Mutational analysis of a nanobody against an HxlR-type helix-turn-helix protein

The starting design is a nanobody (VHH) modelled against an HTH hxlR-type domain-containing protein from Lactiplantibacillus.

Target sequence: MRDYSFKCEQTCPITGVTRLLSGKWNAVLIYNLFQHEVCRFSDFSNNFDNLSPRMLALKLAELEQAGLIVKKVYPVMPPKTEYRLTAYGQTLRPVIDAMVAWSEADNARQAANQGA

Starting nanobody: QVQLVESGGGLVQSGDSLRLSCTASGRIDSNFVLGWYRQAPGKRRELVADIDLEGITYYADSVKGRFTISRDNTKDTVYLQMNSLKPEDTAVYYCNALNVMTKQDYWGKGTQVTVSS

In silico complex, binder last:
Amino acid sequence: MRDYSFKCEQTCPITGVTRLLSGKWNAVLIYNLFQHEVCRFSDFSNNFDNLSPRMLALKLAELEQAGLIVKKVYPVMPPKTEYRLTAYGQTLRPVIDAMVAWSEADNARQAANQGA
Amino acid sequence: QVQLVESGGGLVQSGDSLRLSCTASGRIDSNFVLGWYRQAPGKRRELVADIDLEGITYYADSVKGRFTISRDNTKDTVYLQMNSLKPEDTAVYYCNALNVMTKQDYWGKGTQVTVSS
């Protein structure tokens, strides 16, 4: 009898990026920052129905603490918060581009199969 | 260090309205999300509503359309307007402030809301 278990430890080459991009939202948030040079908090919240302010703020704080984005707060009433990718965050472009390229190819494959 | 003081709870009848207030002392900056939670006897504490610095809101499904969260940044105060109250809304209501950078939650002592049928 064979017991199949697979365990990816800290030394697994993909672990670093999967931690940064894990979950439903982190990759999507970074993708949107590549698409729009600057995003406001409201830009994210208005486009994601299931993302509460608490959850969104926690995710953005994670990206900020990882050094991938910076936050700028404008002292107006009400306050305005803007987010940008850092130089380090920009280094994720090949990763995000590969994810997009795969997704677009898969969509085209699905559409071709349905049209046959 | 943040301290939160709730007020406005009480006993009301089904269909009535109440307005809760929570005043924060200490530093509330752009790293904070404010919210209201509630805990009924024998149940887990649950989110009712939260609000960010810019005024973006989120509501639990059970209170959508009936409750409104708002904040006054000049007074460091968050409000919960509760309309069309039901007996199921009976709970201790807690004000919360979350610092998303430190992940520290700050809680008020709570205010009792009781809705009789």

Residues are numbered sequentially along each chain, without an antibody numbering scheme. CDR3 lies along the target helix running from Pro53 to Gln65, and nanobody Tyr37, Asp50, Asn96 and Asp105 make polar contacts with target Arg54. CDR2 covers the target's Phe41, Pro53 and Pro79, while CDR1 hydrogen-bonds to its Lys71. All structures and outcomes here are model predictions, untested by experiment.

Mutations always refer to the nanobody. Each variant is compared with the template, the best design up to that point, which changes only where stated.

1. Asp52Gln, Leu53Pro, Leu98Phe and Asp105Lys together give a large predicted loss. No reliable pose emerges. In the template these positions meet the target's Phe41, Pro79, Leu58 and Arg54. Turning the acidic partner of Arg54 into a lysine plausibly replaces attraction with repulsion, although the other mutations may also contribute.

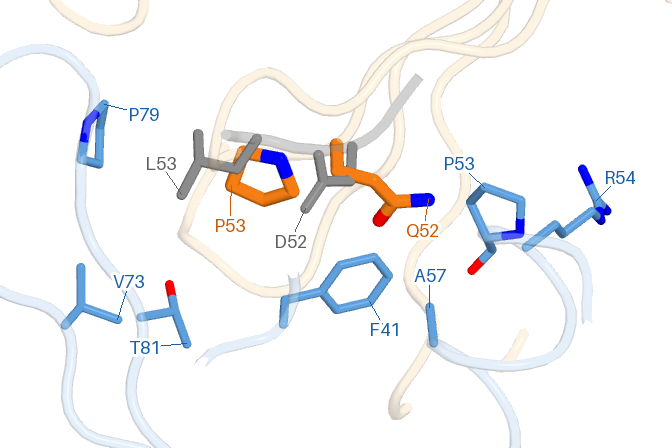
Asp52Gln and Leu53Pro near target Phe41 and Pro79, with old side chains gray, new ones orange and target residues blue. In every panel, a dashed line is a polar contact in that particular model; only those that persist from model to model count as bonds in the text.

2. Val100Tyr alone has a strongly negative predicted effect. The valine rests against target Ala57, Leu58 and Ala61, whereas the tyrosine variant cannot be placed with confidence. The loop probably lies too close to this helix to admit an aromatic ring.

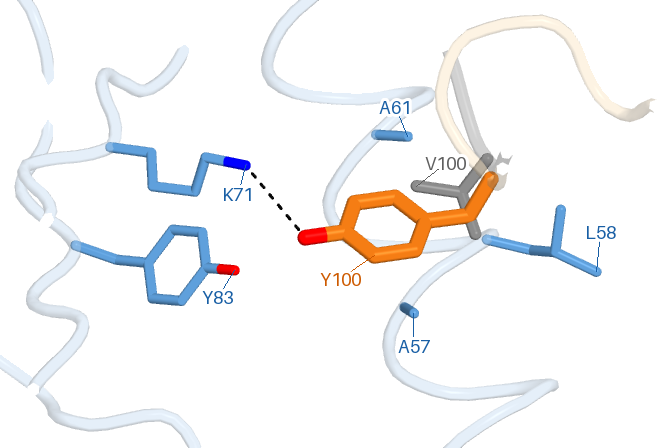
Val100Tyr beside target Ala57, Leu58 and Ala61.

3. With Asn31Tyr, Thr57Gly and Asp105Glu, the nanobody is a poorer predicted binder. Tyr31 exchanges a hydrogen bond to target Lys71 for packing on Val73 and Pro79, Gly57 makes no lasting contact, and Glu105 keeps the salt bridge to target Arg54. The pose shifts, and nanobody Ser30 and Tyr37 lose their hydrogen bonds to Lys71 and Arg54, respectively. New contacts with target Phe41 and Ser45 apparently fail to compensate.

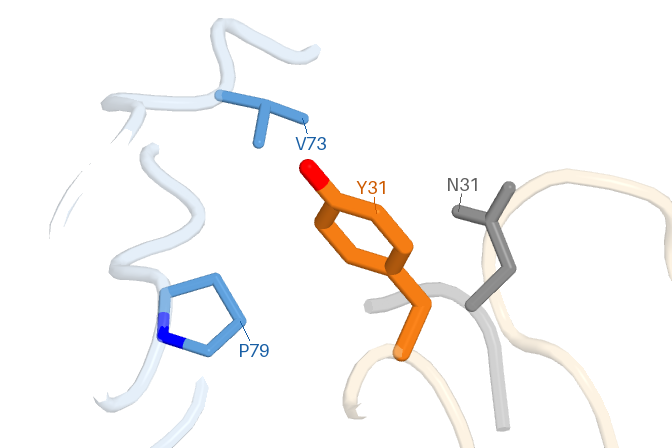
Asn31Tyr beside target Val73 and Pro79, with the old nanobody laid onto the new pose.

4. Leu53Tyr, Val100Ala and Asp105Glu yield a predicted gain, and this variant becomes the template. Tyr53 still lies against target Pro79, Ala100 retains target Ala57 and Leu58 but gives up Ala61, and Glu105 pairs with target Arg54. Nanobody Glu54 gains packing on target Thr81, while Tyr37 and Asn96 lose their hydrogen bonds to Arg54 and Ile56 leaves target Pro53. A ring against proline and a smaller residue against the helix are both plausible benefits, but neither is isolated.

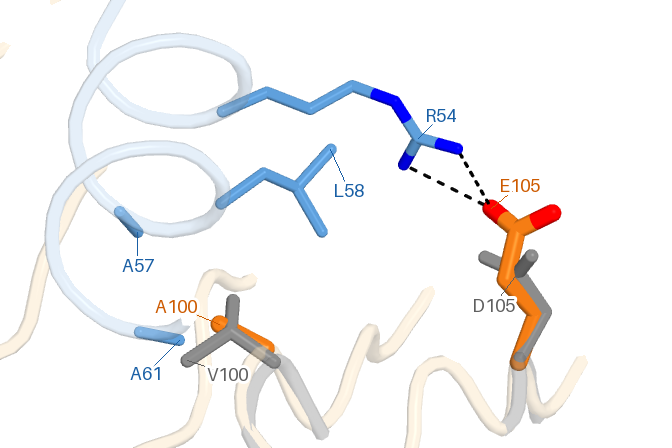
Val100Ala and Asp105Glu with target Arg54, Ala57, Leu58 and Ala61.

5. For Ser30Asp, Asp52Val, Ile56Thr and Ala100Glu, the predicted effect is strongly negative. The complex has no dependable pose. Glu100 would bring a long, charged side chain onto the target's nonpolar Ala57 and Leu58, and Thr56 would offer less hydrocarbon to its Phe41. The bonds from position 30 to target Lys71 may also be disturbed.

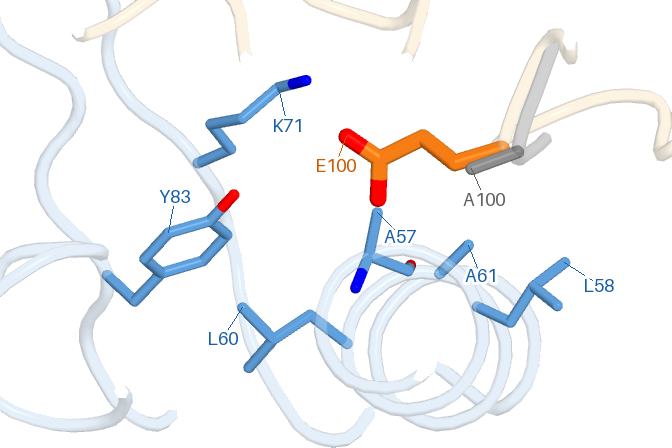
Ala100Glu near target Ala57, Leu58 and Ala61, with the variant laid onto the template's pose.

6. Asp50Thr, Asp52Ser and Tyr53Ser make a much poorer predicted binder. The original residues cover target Pro53, Phe41 and Pro79, respectively, and their replacements yield no convincing complex. Putting small hydroxyl side chains at all these sites may strip too much packing surface from CDR2.

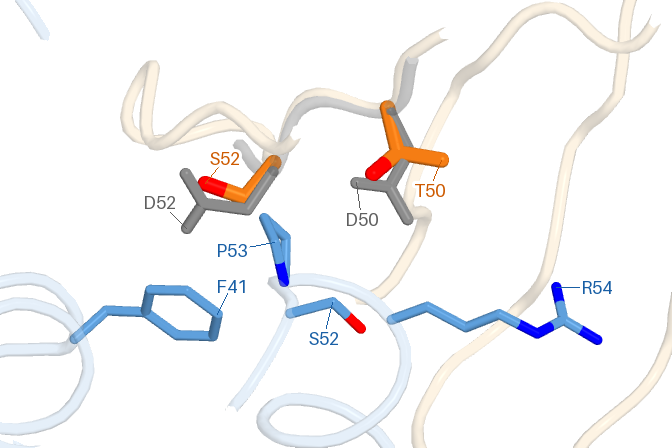
Asp50Thr and Asp52Ser near target Phe41 and Pro53, with the variant laid onto the template's pose.

7. Ile51Val, Tyr53Leu and Met101Phe produce a predicted loss. Position 51 only grazes target Pro53 in either form, and Leu53 still meets Pro79. Phe101 keeps the contacts with target Glu64 and Gln65 but loses Ala61. The result is consistent with a preference for tyrosine at 53, though the rigid ring at 101 could equally be responsible.

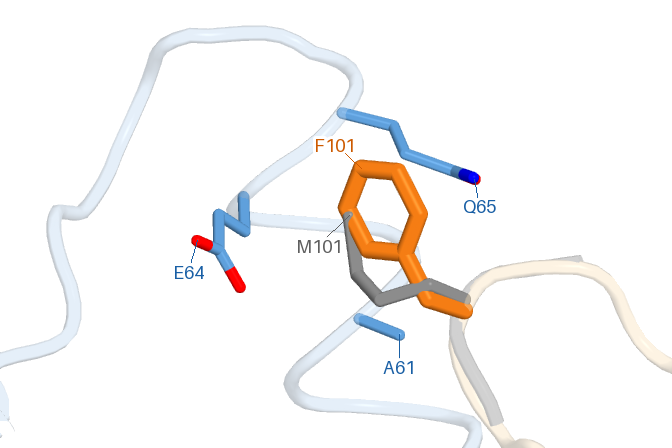
Met101Phe beside target Ala61, Glu64 and Gln65.

8. A large predicted loss follows Ser30Thr, Val33Ile, Tyr53His and Glu105Ala. The model does not settle on a pose. Ala105 cannot form the salt bridge to target Arg54, a likely cost, and Ile33 adds bulk where valine already meets target Pro53 and Arg54. The contacts of position 30 with target Lys71 and position 53 with Pro79 may suffer too.

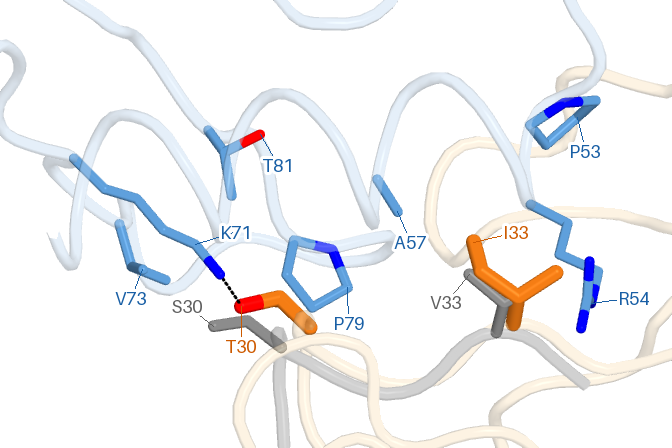
Ser30Thr and Val33Ile near target Pro53, Arg54, Lys71 and Val73.

9. Combining Ser30Trp, Glu54Gln and Ala100Gln gives a far poorer predicted binder. Its placement is uncertain, but each mutation has a possible cost. Trp30 removes the hydroxyl that bonds to target Lys71, Gln54 removes the charge that pairs with target Arg40, and Gln100 again lengthens the side chain facing the helix.

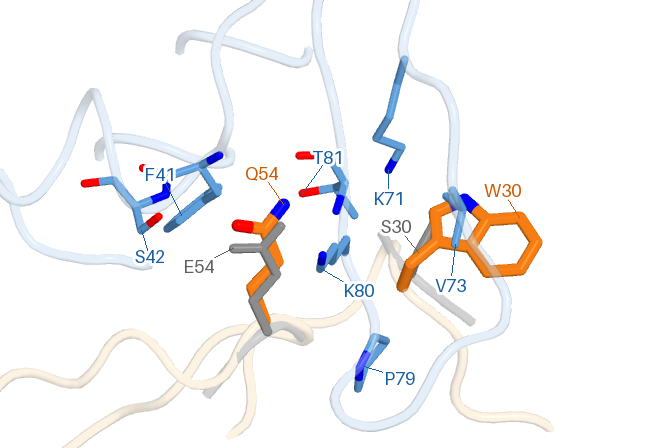
Glu54Gln and Ser30Trp near target Lys71, Lys80 and Thr81, with the variant laid onto the template's pose.

10. Asp52Asn has a positive predicted effect and is carried into the template. Both residues lie against target Phe41, so the contacts alone do not explain the gain. A neutral amide of nearly the same shape is probably easier to bury beside an aromatic ring than a carboxylate, which holds water more tightly.

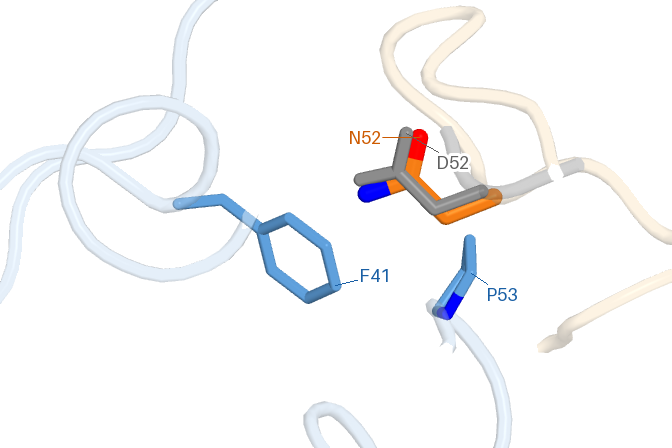
Asp52Asn beside target Phe41 and Pro53.

11. Ser30Gly, Tyr53Phe, Leu98Asp and Lys103Glu bring a large predicted loss. No trustworthy pose remains. Asp98 would put charge where leucine lies against target Leu58 and Arg54, and Glu103 would approach the like-charged target Glu62. Gly30 lacks a side chain for target Lys71. The conservative change at 53 cannot be judged separately.

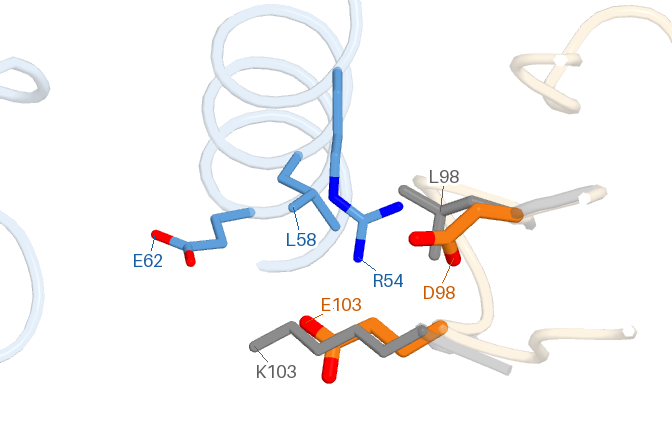
Lys103Glu and Leu98Asp near target Arg54, Leu58 and Glu62, with the variant laid onto the template's pose.

12. The predicted effect of Asp50Ile, Tyr58Leu and Asn96Tyr is strongly negative. The binding mode is left unresolved. In the template, Asp50 and Tyr58 both meet target Pro53, with Tyr58 also covering Ser52, while Asn96 only brushes target Arg54. Losing the ring at 58 or crowding the arginine could account for the result.

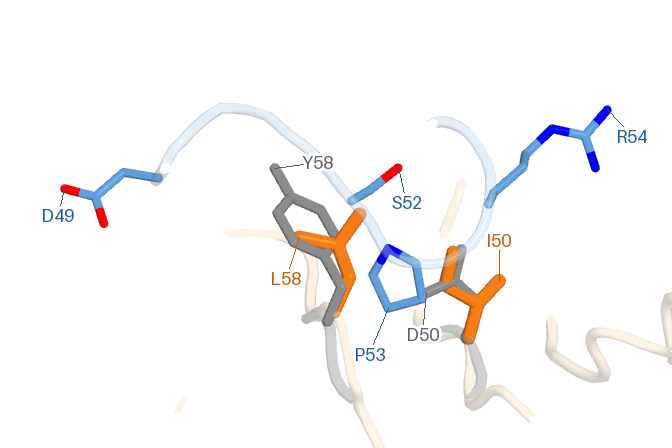
Tyr58Leu and Asp50Ile near target Ser52, Pro53 and Arg54, with the variant laid onto the template's pose.

13. Glu54Asp, Thr57Ala, Gln104Arg and Glu105Asp give a better predicted binder, which becomes the template. Asp54 keeps the contacts with target Lys80 and Thr81, adding packing on Pro79 and a hydrogen bond to the Thr81 side chain. Asp105 maintains the salt bridge to target Arg54, and nanobody Lys103 now rests on target Leu58. Ala57 and Arg104 make little or no contact. A closer fit of the shorter acid at 54 is a reasonable explanation, though it is not tested alone.

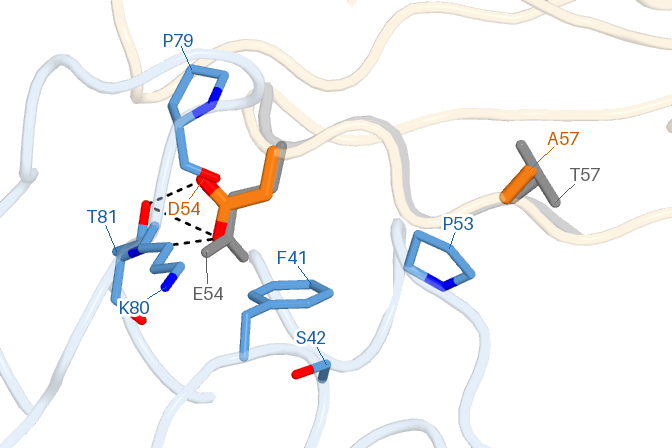
Glu54Asp and Thr57Ala with target Pro53, Pro79, Lys80 and Thr81.

14. With Asp54Tyr, Tyr58Val and Asn96Trp, the predicted loss is large. No pose is well supported. Tyr54 discards the carboxylate that suits target Thr81, Val58 offers less surface to target Ser52 and Pro53, and Trp96 may crowd target Arg54. Their individual costs cannot be separated.

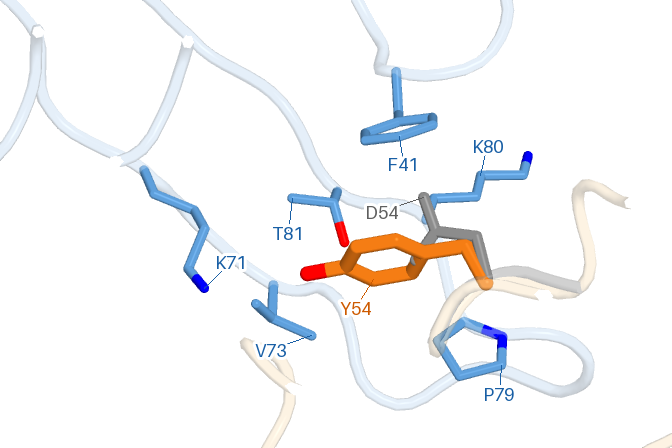
Asp54Tyr near target Pro79, Lys80 and Thr81, with the variant laid onto the template's pose.

15. Phe32Trp leaves predicted binding essentially unchanged, and the template is retained. Neither ring makes a persistent contact with the target, which probably explains why the extra bulk is tolerated.

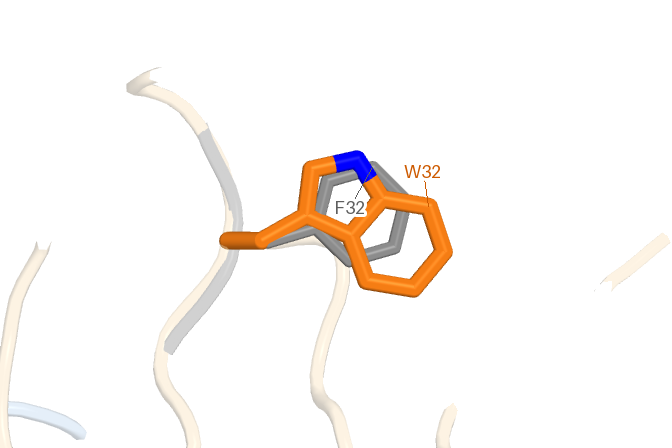
Phe32Trp, with no target residue close enough to be drawn.

16. The predicted effect of Met101Ser is neutral, so methionine stays. Serine gives up packing on target Ala61, Glu64 and Gln65, but preserves the backbone hydrogen bond to Gln65 and adds another through its hydroxyl. The polar contact may offset the lost packing, or the side chain may simply matter little.

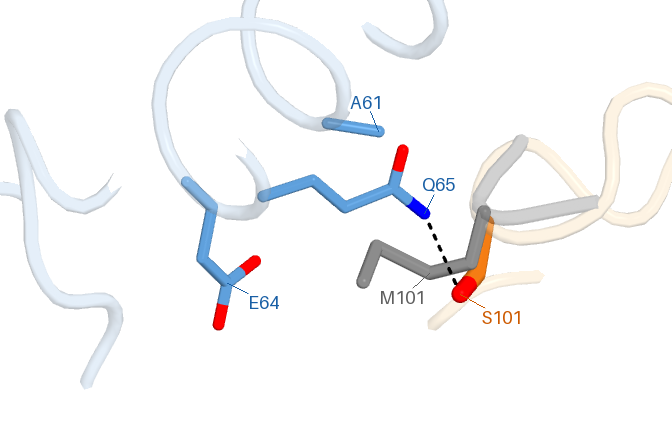
Met101Ser beside target Ala61, Glu64 and Gln65.

17. Tyr53Trp, Ala100Ile and Lys103His make a much poorer predicted binder. The variant finds no reliable placement. Trp53 enlarges the ring lying on target Val73 and Pro79, and His103 replaces a flexible chain resting on target Leu58. Ile100 fits the pattern that every variant with a residue larger than valine here fares badly, although only tyrosine is tested alone.

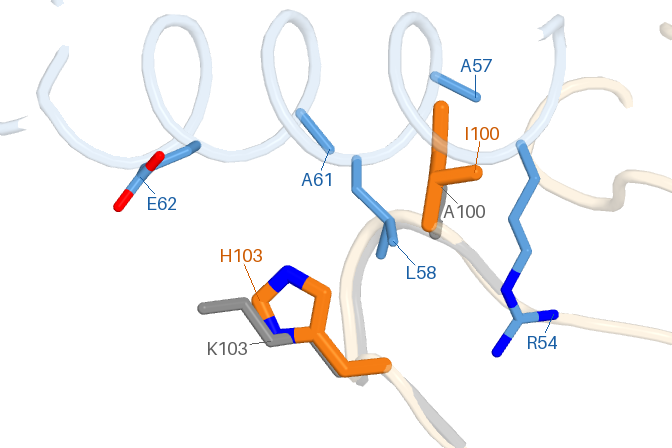
Ala100Ile and Lys103His near target Ala57, Leu58 and Glu62, with the variant laid onto the template's pose.

The best design is variant 13, a far better predicted binder than the start, with an interface modelled at moderate confidence. It carries Asp52Asn, Leu53Tyr, Glu54Asp, Thr57Ala, Val100Ala and Gln104Arg, and position 105 has returned to aspartate.

Final nanobody: QVQLVESGGGLVQSGDSLRLSCTASGRIDSNFVLGWYRQAPGKRRELVADINYDGIAYYADSVKGRFTISRDNTKDTVYLQMNSLKPEDTAVYYCNALNAMTKRDYWGKGTQVTVSS

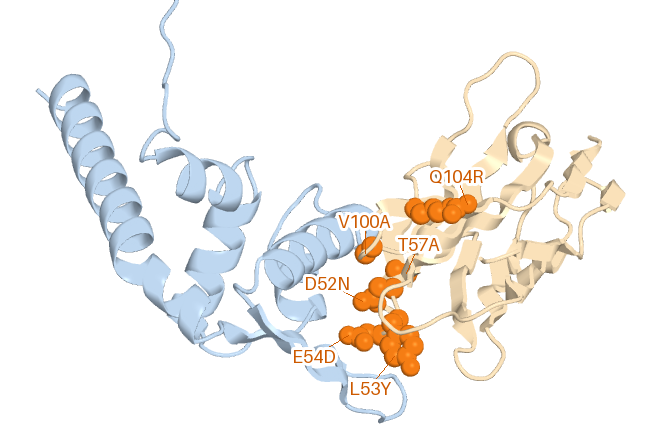
The final complex, with the target pale blue, the nanobody pale orange and side chains that differ from the start as orange spheres.

Against the target helix, the predictions favor a small residue at nanobody position 100, leucine at 98 on target Leu58, and an acid at 105 to pair with target Arg54. Position 101 bonds to target Gln65 through its backbone and accepts methionine or serine. In CDR2 they favor neutral asparagine at 52 against target Phe41, tyrosine at 53 over Val73 and Pro79, and aspartate at 54 beside Thr81. Nanobody Ser30 and Asn31 continue to bond to target Lys71, while Val33, Asp50, Ile56 and Tyr58 cover the region around its Phe41 and Pro53.

The clearest feature to avoid is bulk at 100. Losing the acid at 105, placing charge at 98, enlarging 96, and removing the ring at 58 or the serine at 30 all accompany predicted losses, but only in combination with other mutations, so these cautions are less certain.